User: The target is the PRD domain protein from Anaerotruncus colihominis.

Target sequence: MTTLDRVKNVEEKMELTPELSASVEKHVPALLEDLEREGVAFDENSGIGFISHAINLVKRLESGEKVNDLGEDVLSQLEKDALNASRKVLEPIEKAYGITLDHSELALVTIHVQAAMMKMKKA

Starting nanobody, numbered sequentially along the chain: QVQLQESGGGLVQAGGSLRLSCAASGSDFIILGAGWYRQAPGKEREQVAGIRGLDNTNYADSVKGRFTISRDNDTVYLQMNSLKPEDTAVYYCAARIFELGDKFILRRYWGQGTQVTVSS

In silico complex, binder last:
């Protein structure tokens, strides 16, 4: 099953407009592939959760909507390697939209990445 | 909503061992960090062990070398070895949990507590 196929399976449950689906399919598979290059793999369940989050991230970028503020200290509570991987893989989507994601968006991506890294260490 | 439930407490002789577990249950959550706390009668609650991520641990001086905190994705453990009568207390699990529902909420949860009694 390809990365794009994994993304499409999640999209089918979300009823996205064709325009939003095009943006999702441009950015979300690339995000997953970049994470794989950083050594981060998601299992079936965690992958569904991350892809759903990433689709909603693209949706927020398209609409200008923001997530709730998680507080400035949230990043200091995250594992450094998860945070570094997240910053790196988010650069292309930041450039595509001409923005820098705030600390709450960065933290949300990092929490999923960190959870995946923890599962890999225990496997 | 997330709930924490402790288990593994009980009565043990001095020098013995106990293993406490703290199971988190609920829909879509990630445990960011956790700790074990204890409170003896007439005393203030104190942290005995903490963990951030998978392996960033810390311990109170009174338990260092005897207690080991560990975790998996949804459960936090406290291995207690070489127990002393002064370890007698109610032990509480606490965790910082990120809920992934309609809103993203980072919240601290407490368990109900489990009694540990160490007889001489």
């Amino acid at each position: 099953m390809t990365t794009l196929d994994r993304v499409k399976n999640v999209e089918e449950k979300m009823e996205l407009t064709p325009e939003l689906s095009a943006s999702v399919e441009k950015h979300v598979p690339a995000l997953l592939e970049d994470l794989e290059r950083e050594g981060v793999a998601f299992d079936e369940n965690s992958g569904i959760g991350f892809i759903s989050h990433a689709i909603n991230l693209v949706k927020r970028l398209e609409s200008g909507e923001k997530v709730n503020d998680l507080g400035e200290d949230v990043l200091s509570q995250l594992e450094k390697d998860a945070l570094n991987a997240s910053r790196k893989v988010l650069e292309p989507i930041e450039k595509a939209y001409g923005i820098t994601l705030d600390h709450s968006e960065l933290a949300l991506v990092t929490i999923h990445v960190q959870a995946a890294m923890m599962k890999m260490k225990k496997a | 909503q997330v709930q924490l439930q402790e288990s593994g407490g009980g009565l043990v002789q001095a020098g013995g061992s106990l293993r406490l577990s703290c199971a988190a249950s609920g829909s879509d959550f990630i445990i960011l960090g956790a700790g074990w706390y204890r409170q003896a009668p007439g005393k203030e609650r104190e942290q005995v062990a903490g963990i951030r991520g998978l392996d960033n641990t810390n311990y109170a001086d009174s338990v260092k070398g005897r207690f080991t905190i560990s975790r998996d994705n949804d459960t936090v453990y406290l291995q207690m070895n070489s127990l002393k009568p002064e370890d007698t207390a109610v032990y509480y699990c606490a965790a910082r949990i990120f809920e992934l529902g309609d809103k993203f909420i980072l919240r601290r949860y407490w368990g109900q507590g489990t009694q540990v009694t160490v007889s001489s």

Expert: All structures and binding effects here are computed, reflecting a prediction model's judgment of the interface rather than measurements.

User: What happens with serine in place of the binder's Gly33 and alanine in place of Leu54?

Expert: Neither old residue, in CDR1 and CDR2 respectively, has assignable contacts, because the starting nanobody cannot be placed reliably. This candidate is predicted to bind more tightly and becomes the working design. Ala54 rests against target Met118, while Ser33 finds no consistent partner. The smaller residue at 54 may fit better, but either edit could be responsible.

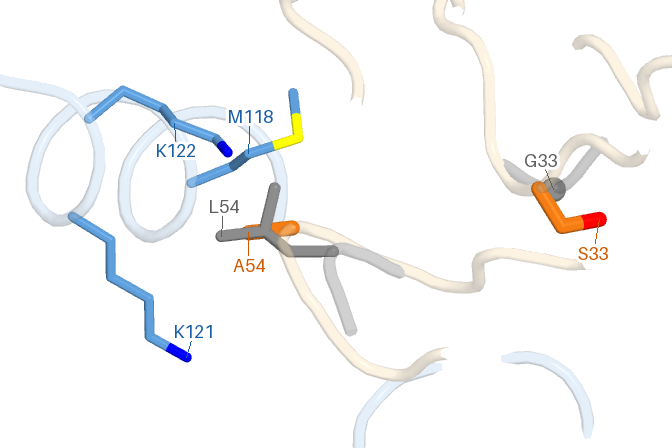
Alanine replacing Leu54 and serine replacing Gly33, with target Met118, Lys121 and Lys122; old side chains are gray, new ones orange and target residues blue. The close-ups each come from a single predicted structure, whose polar contacts are dashed; a bond that most other predictions lack is treated as absent in the text.

User: What about leucine in place of Ala54, with isoleucine in place of Asn56?

Expert: Ala54 meets target Met118, and Asn56 grazes target Glu79. The pair is computed to be unfavorable and is dropped. No reliable binding arrangement emerges, possibly because leucine is too bulky here.

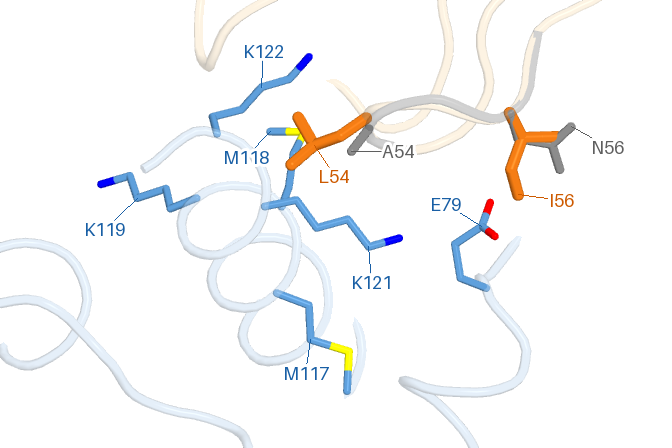
Leucine at 54 and isoleucine at 56, overlaid on the earlier pose, with target Glu79 and Met118.

User: And aspartate in place of Arg52, with leucine in place of Ala54?

Expert: Arg52 forms a salt bridge with target Glu79, while Ala54 lies against target Met118. This candidate is predicted to bind more weakly, so both stay. Its placement is also uncertain. Leu54 is the common suspect, though aspartate might also repel Glu79.

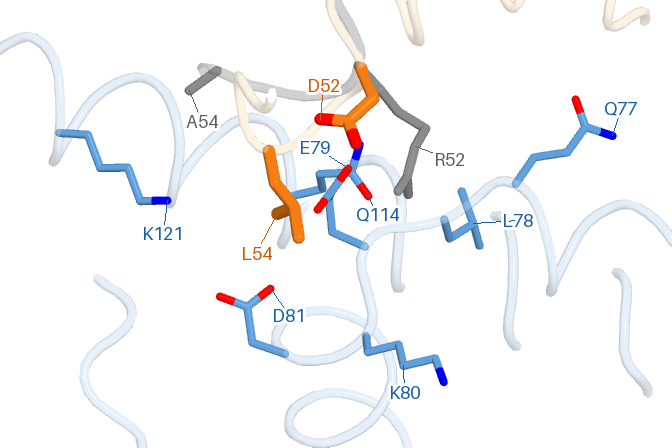
Aspartate at 52 and leucine at 54, overlaid on the earlier pose, with target Gln77, Glu79 and Lys121.

User: How does arginine in place of Asp55 fare?

Expert: Asp55, in CDR2, makes a salt bridge with target Lys121. The edit is predicted to diminish binding and is set aside. Arginine puts a positive charge beside that lysine, which probably outweighs contacts gained elsewhere.

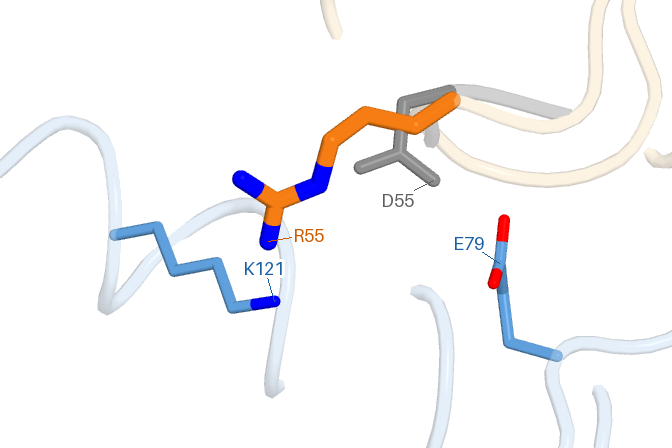
Arginine replacing Asp55 near target Glu79 and Lys121, with the old binder overlaid on the new pose.

User: What about lysine in place of Leu106?

Expert: Leu106, in CDR3, only brushes target Gln77. The edit is computed to be unfavorable, so leucine stays. Lysine skims target Leu70, and the binder shifts, gaining salt bridges to target Lys119 and Asp73. Losing the bridge to target Lys121 and Ala54's packing on target Met118 may cost more.

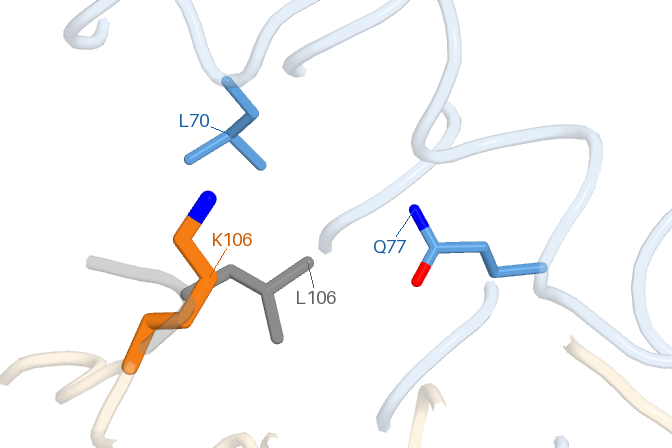
Lysine replacing Leu106, with target Leu70 and Gln77.

User: And lysine in place of Ile30?

Expert: Ile30, in CDR1, sits against target Ile111. This candidate is predicted to bind much more tightly and becomes the working design. Lys30 spans Ile111 and Ala115, a turn apart on a target helix, suggesting that its long hydrocarbon stem supplies useful reach. Elsewhere, Ala54 gains a backbone hydrogen bond to target Glu79, while Asp55 loses its bridge to target Lys121 and ends up near Glu79.

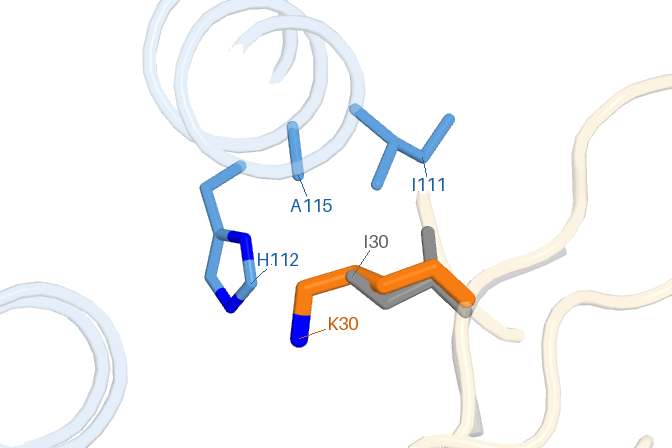
Lysine replacing Ile30, with target Ile111, His112 and Ala115.

User: What does leucine in place of Arg96 do?

Expert: Arg96, in CDR3, lightly contacts target Asp73 and Gln77. The edit is predicted to diminish binding sharply and is discarded. Leucine grazes Gln77, and the binder's Asn73 loses its hold on target Ala115. The faint contacts at 96 do not explain so large an effect.

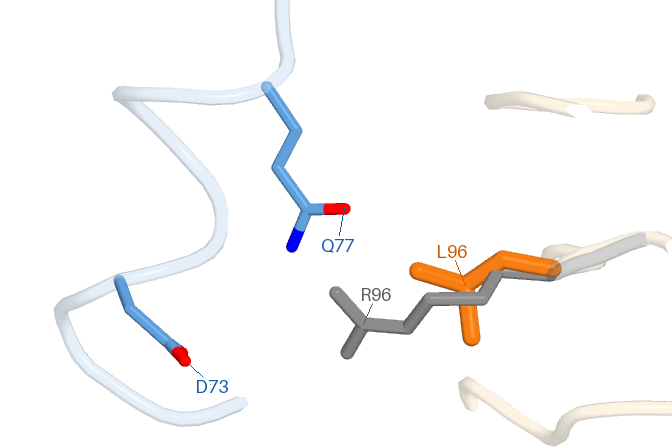
Leucine replacing Arg96, with target Asp73 and Gln77.

User: How about phenylalanine in place of Leu32 and asparagine in place of Phe104?

Expert: Leu32, in CDR1, meets target Gln77 and Leu78. Phe104, in CDR3, lies against target His53, Val67 and Leu108, with a backbone hydrogen bond to Asn68. Predicted binding is about the same, and neither edit is kept. Phe32 adds target Val74, while Asn104 retains only Leu108, so gains may offset losses.

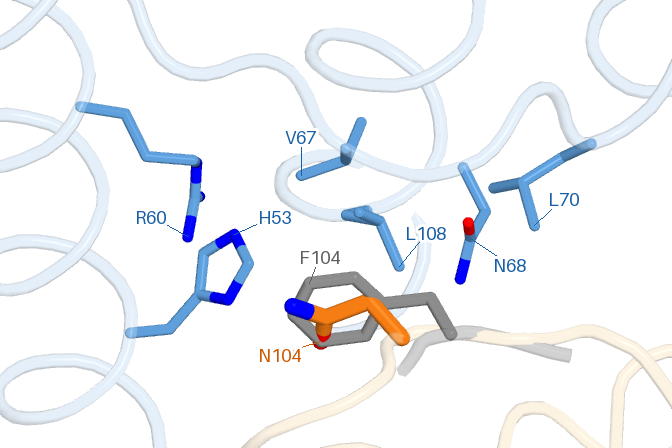
Asparagine replacing Phe104, with target His53, Val67, Asn68 and Leu108.

User: And glycine in place of Lys30?

Expert: Lys30 covers target Ile111 and Ala115. This candidate is predicted to bind far more weakly, so lysine remains. Glycine makes no lasting contact, and although the binder's Phe29 reaches Ile111, Ala54 and Asn73 lose target Met118 and Ala115 respectively. A long side chain at 30 seems to help seat the binder.

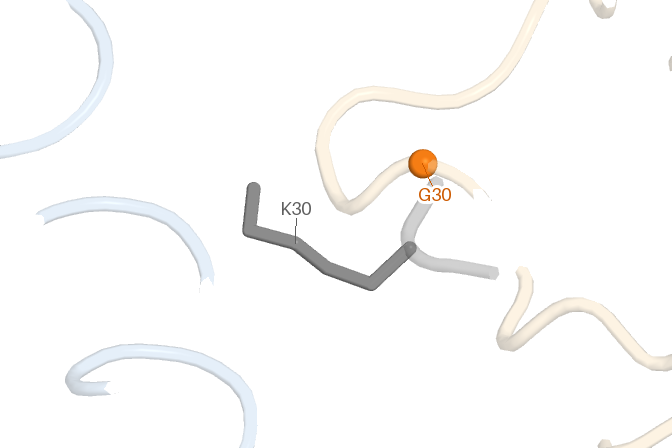
Glycine replacing Lys30, with the old binder overlaid on the new pose and no target residue close enough to draw.

User: What about arginine in place of Asp55 on the current working design?

Expert: Asp55 now sits near the similarly charged target Glu79. The edit is predicted to boost binding and is carried forward. Arg55 forms salt bridges with target Glu79 and Asp81, plus a backbone hydrogen bond to Glu79, though target Lys121 remains close. The earlier attempt sacrificed a salt bridge, whereas this one relieves a likely repulsion, which may explain the reversal.

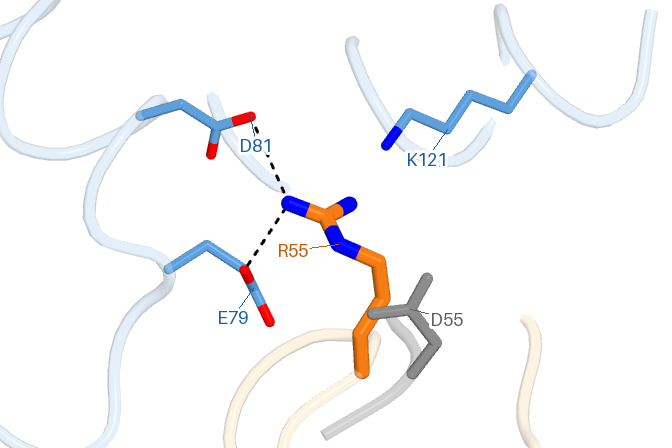
Arginine replacing Asp55, with target Glu79, Asp81 and Lys121.

User: And tyrosine in place of Phe104?

Expert: Phe104's ring touches target His53, Val67 and Leu108. The edit is computed to be roughly neutral and is not adopted. Tyrosine keeps that packing and hydrogen-bonds to His53, but the backbone bond to target Asn68 disappears, perhaps an even trade.

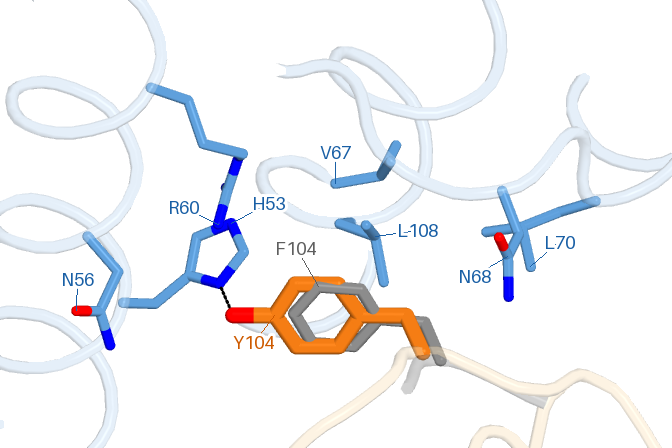
Tyrosine replacing Phe104, with target His53, Val67, Asn68 and Leu108.

User: How does tryptophan in place of Phe98 fare?

Expert: Phe98, in CDR3, nestles among target Leu70, Val74, Leu108 and Ile111. The edit is computed to be strongly unfavorable, so phenylalanine stays. Tryptophan contacts target Ala107 instead of Leu108 and keeps the others. Its larger ring probably fits this hydrophobic patch poorly.

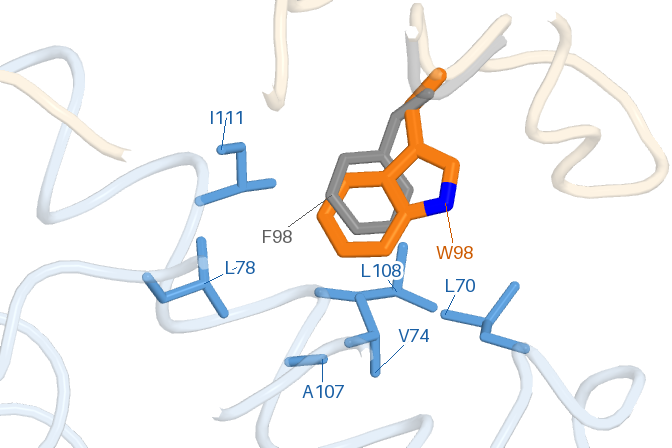
Tryptophan replacing Phe98, with target Leu70, Val74, Ala107, Leu108 and Ile111.

User: What about lysine in place of Arg55 and tyrosine in place of Arg96?

Expert: Arg55 pairs with target Glu79 and Asp81, while Arg96 brushes target Gln77. Together the edits are predicted to diminish binding greatly, and both are dropped. Lys55 keeps only the backbone bond to Glu79, and Tyr96 has no stable partner. The lost salt bridges plausibly matter, but the edit at 96 may contribute too.

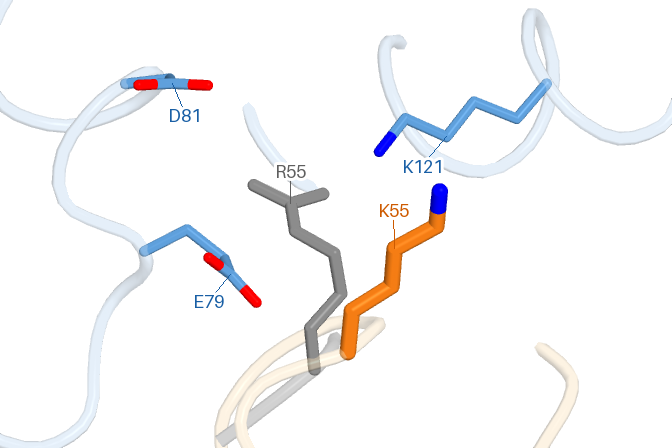
Lysine replacing Arg55, with target Glu79, Asp81 and Lys121.

User: And isoleucine in place of Phe104, with glutamate in place of Ile105?

Expert: Phe104 still contacts target His53, Val67, Asn68 and Leu108, while Ile105 skims target Leu70. This candidate is predicted to bind more tightly and becomes the working design. Ile104 rests on Leu70 and Leu108 and preserves the backbone bond to Asn68, to which Glu105 adds a hydrogen bond. Either the repacking or the new bond could account for the gain.

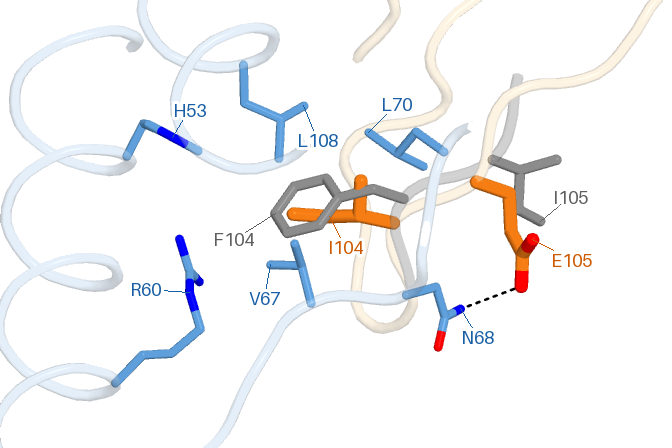
Isoleucine replacing Phe104 and glutamate replacing Ile105, with target Asn68, Leu70 and Leu108.

User: What happens with isoleucine in place of Leu32 and methionine in place of Phe98?

Expert: Leu32 touches target Val74, Gln77 and Leu78, and Phe98 covers target Leu70, Val74, Leu108 and Ile111. The pair is computed to be unfavorable and is not kept. Ile32 trades Val74 for Ile111, Met98 holds only Leu70 and Leu108, and Glu105 loses its bond to target Asn68. Thinner packing around Val74 may be the cause.

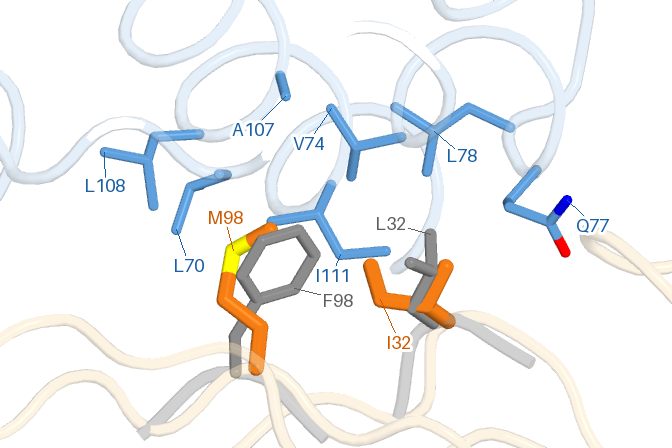
Isoleucine replacing Leu32 and methionine replacing Phe98, with target Leu70, Val74, Leu78 and Ile111.

User: And glycine in place of Arg96, with isoleucine in place of Phe98?

Expert: Arg96 now forms a salt bridge with target Asp73, and Phe98 occupies the same hydrophobic patch. Predicted binding is essentially unchanged, so the working design stands. Gly96 has no steady contact and Ile98 only grazes the patch, while Arg52 gains target Ser76 and Leu100 gains target His112. The contacts do not readily explain why the losses are tolerated.

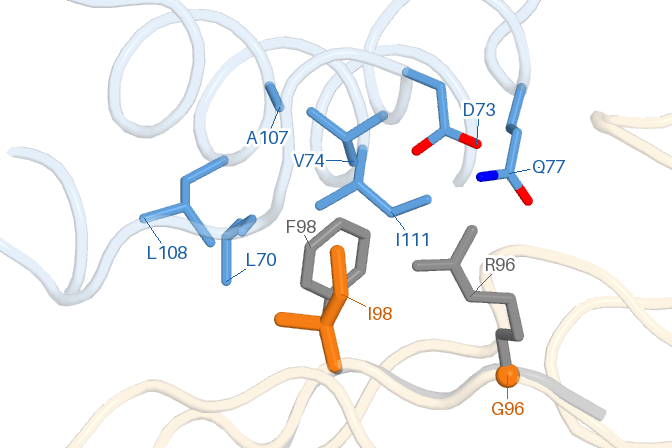
Glycine replacing Arg96 and isoleucine replacing Phe98, with target Leu70, Asp73, Leu108 and Ile111.

User: Which design is best overall?

Expert: It is the working design carrying Lys30, Ser33, Ala54, Arg55, Ile104 and Glu105. It has a confidently modelled interface and is predicted to bind far more tightly than the start.

Final sequence: QVQLQESGGGLVQAGGSLRLSCAASGSDFKILSAGWYRQAPGKEREQVAGIRGARNTNYADSVKGRFTISRDNDTVYLQMNSLKPEDTAVYYCAARIFELGDKIELRRYWGQGTQVTVSS

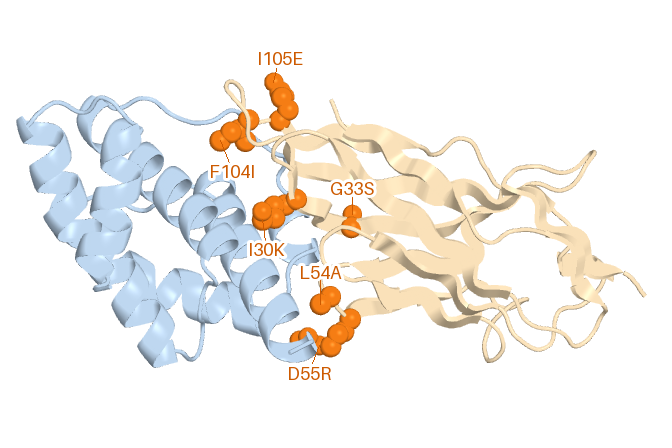
The final complex, with the target pale blue, the binder pale orange and side chains that differ from the start as orange spheres.

User: What does this target want from a binder?

Expert: The predictions favor hydrophobic coverage of the target's Leu70, Val74, Leu78, Leu108 and Ile111, supplied by the binder's Leu32, Phe98 and Ile104, along with a long side chain at 30 reaching target Ala115. Position 104 does not appear to need a ring.

Around that patch, they favor arginine at 55 for target Glu79 and Asp81, once Lys30 is present. Small Ala54 against target Met118, Ser33 hydrogen-bonded to target Gln77 and Glu105 hydrogen-bonded to target Asn68 also fit, though none is tested alone. The framework contributes through Arg71, Asp72 and Asn73, along target Ala115, Met118 and Lys122.

The predictions argue against glycine at 30, tryptophan at 98, lysine at 106 and probably leucine at 54. Arg96 is safest retained: leucine there is computed to be very unfavorable, although glycine is tolerated alongside Ile98.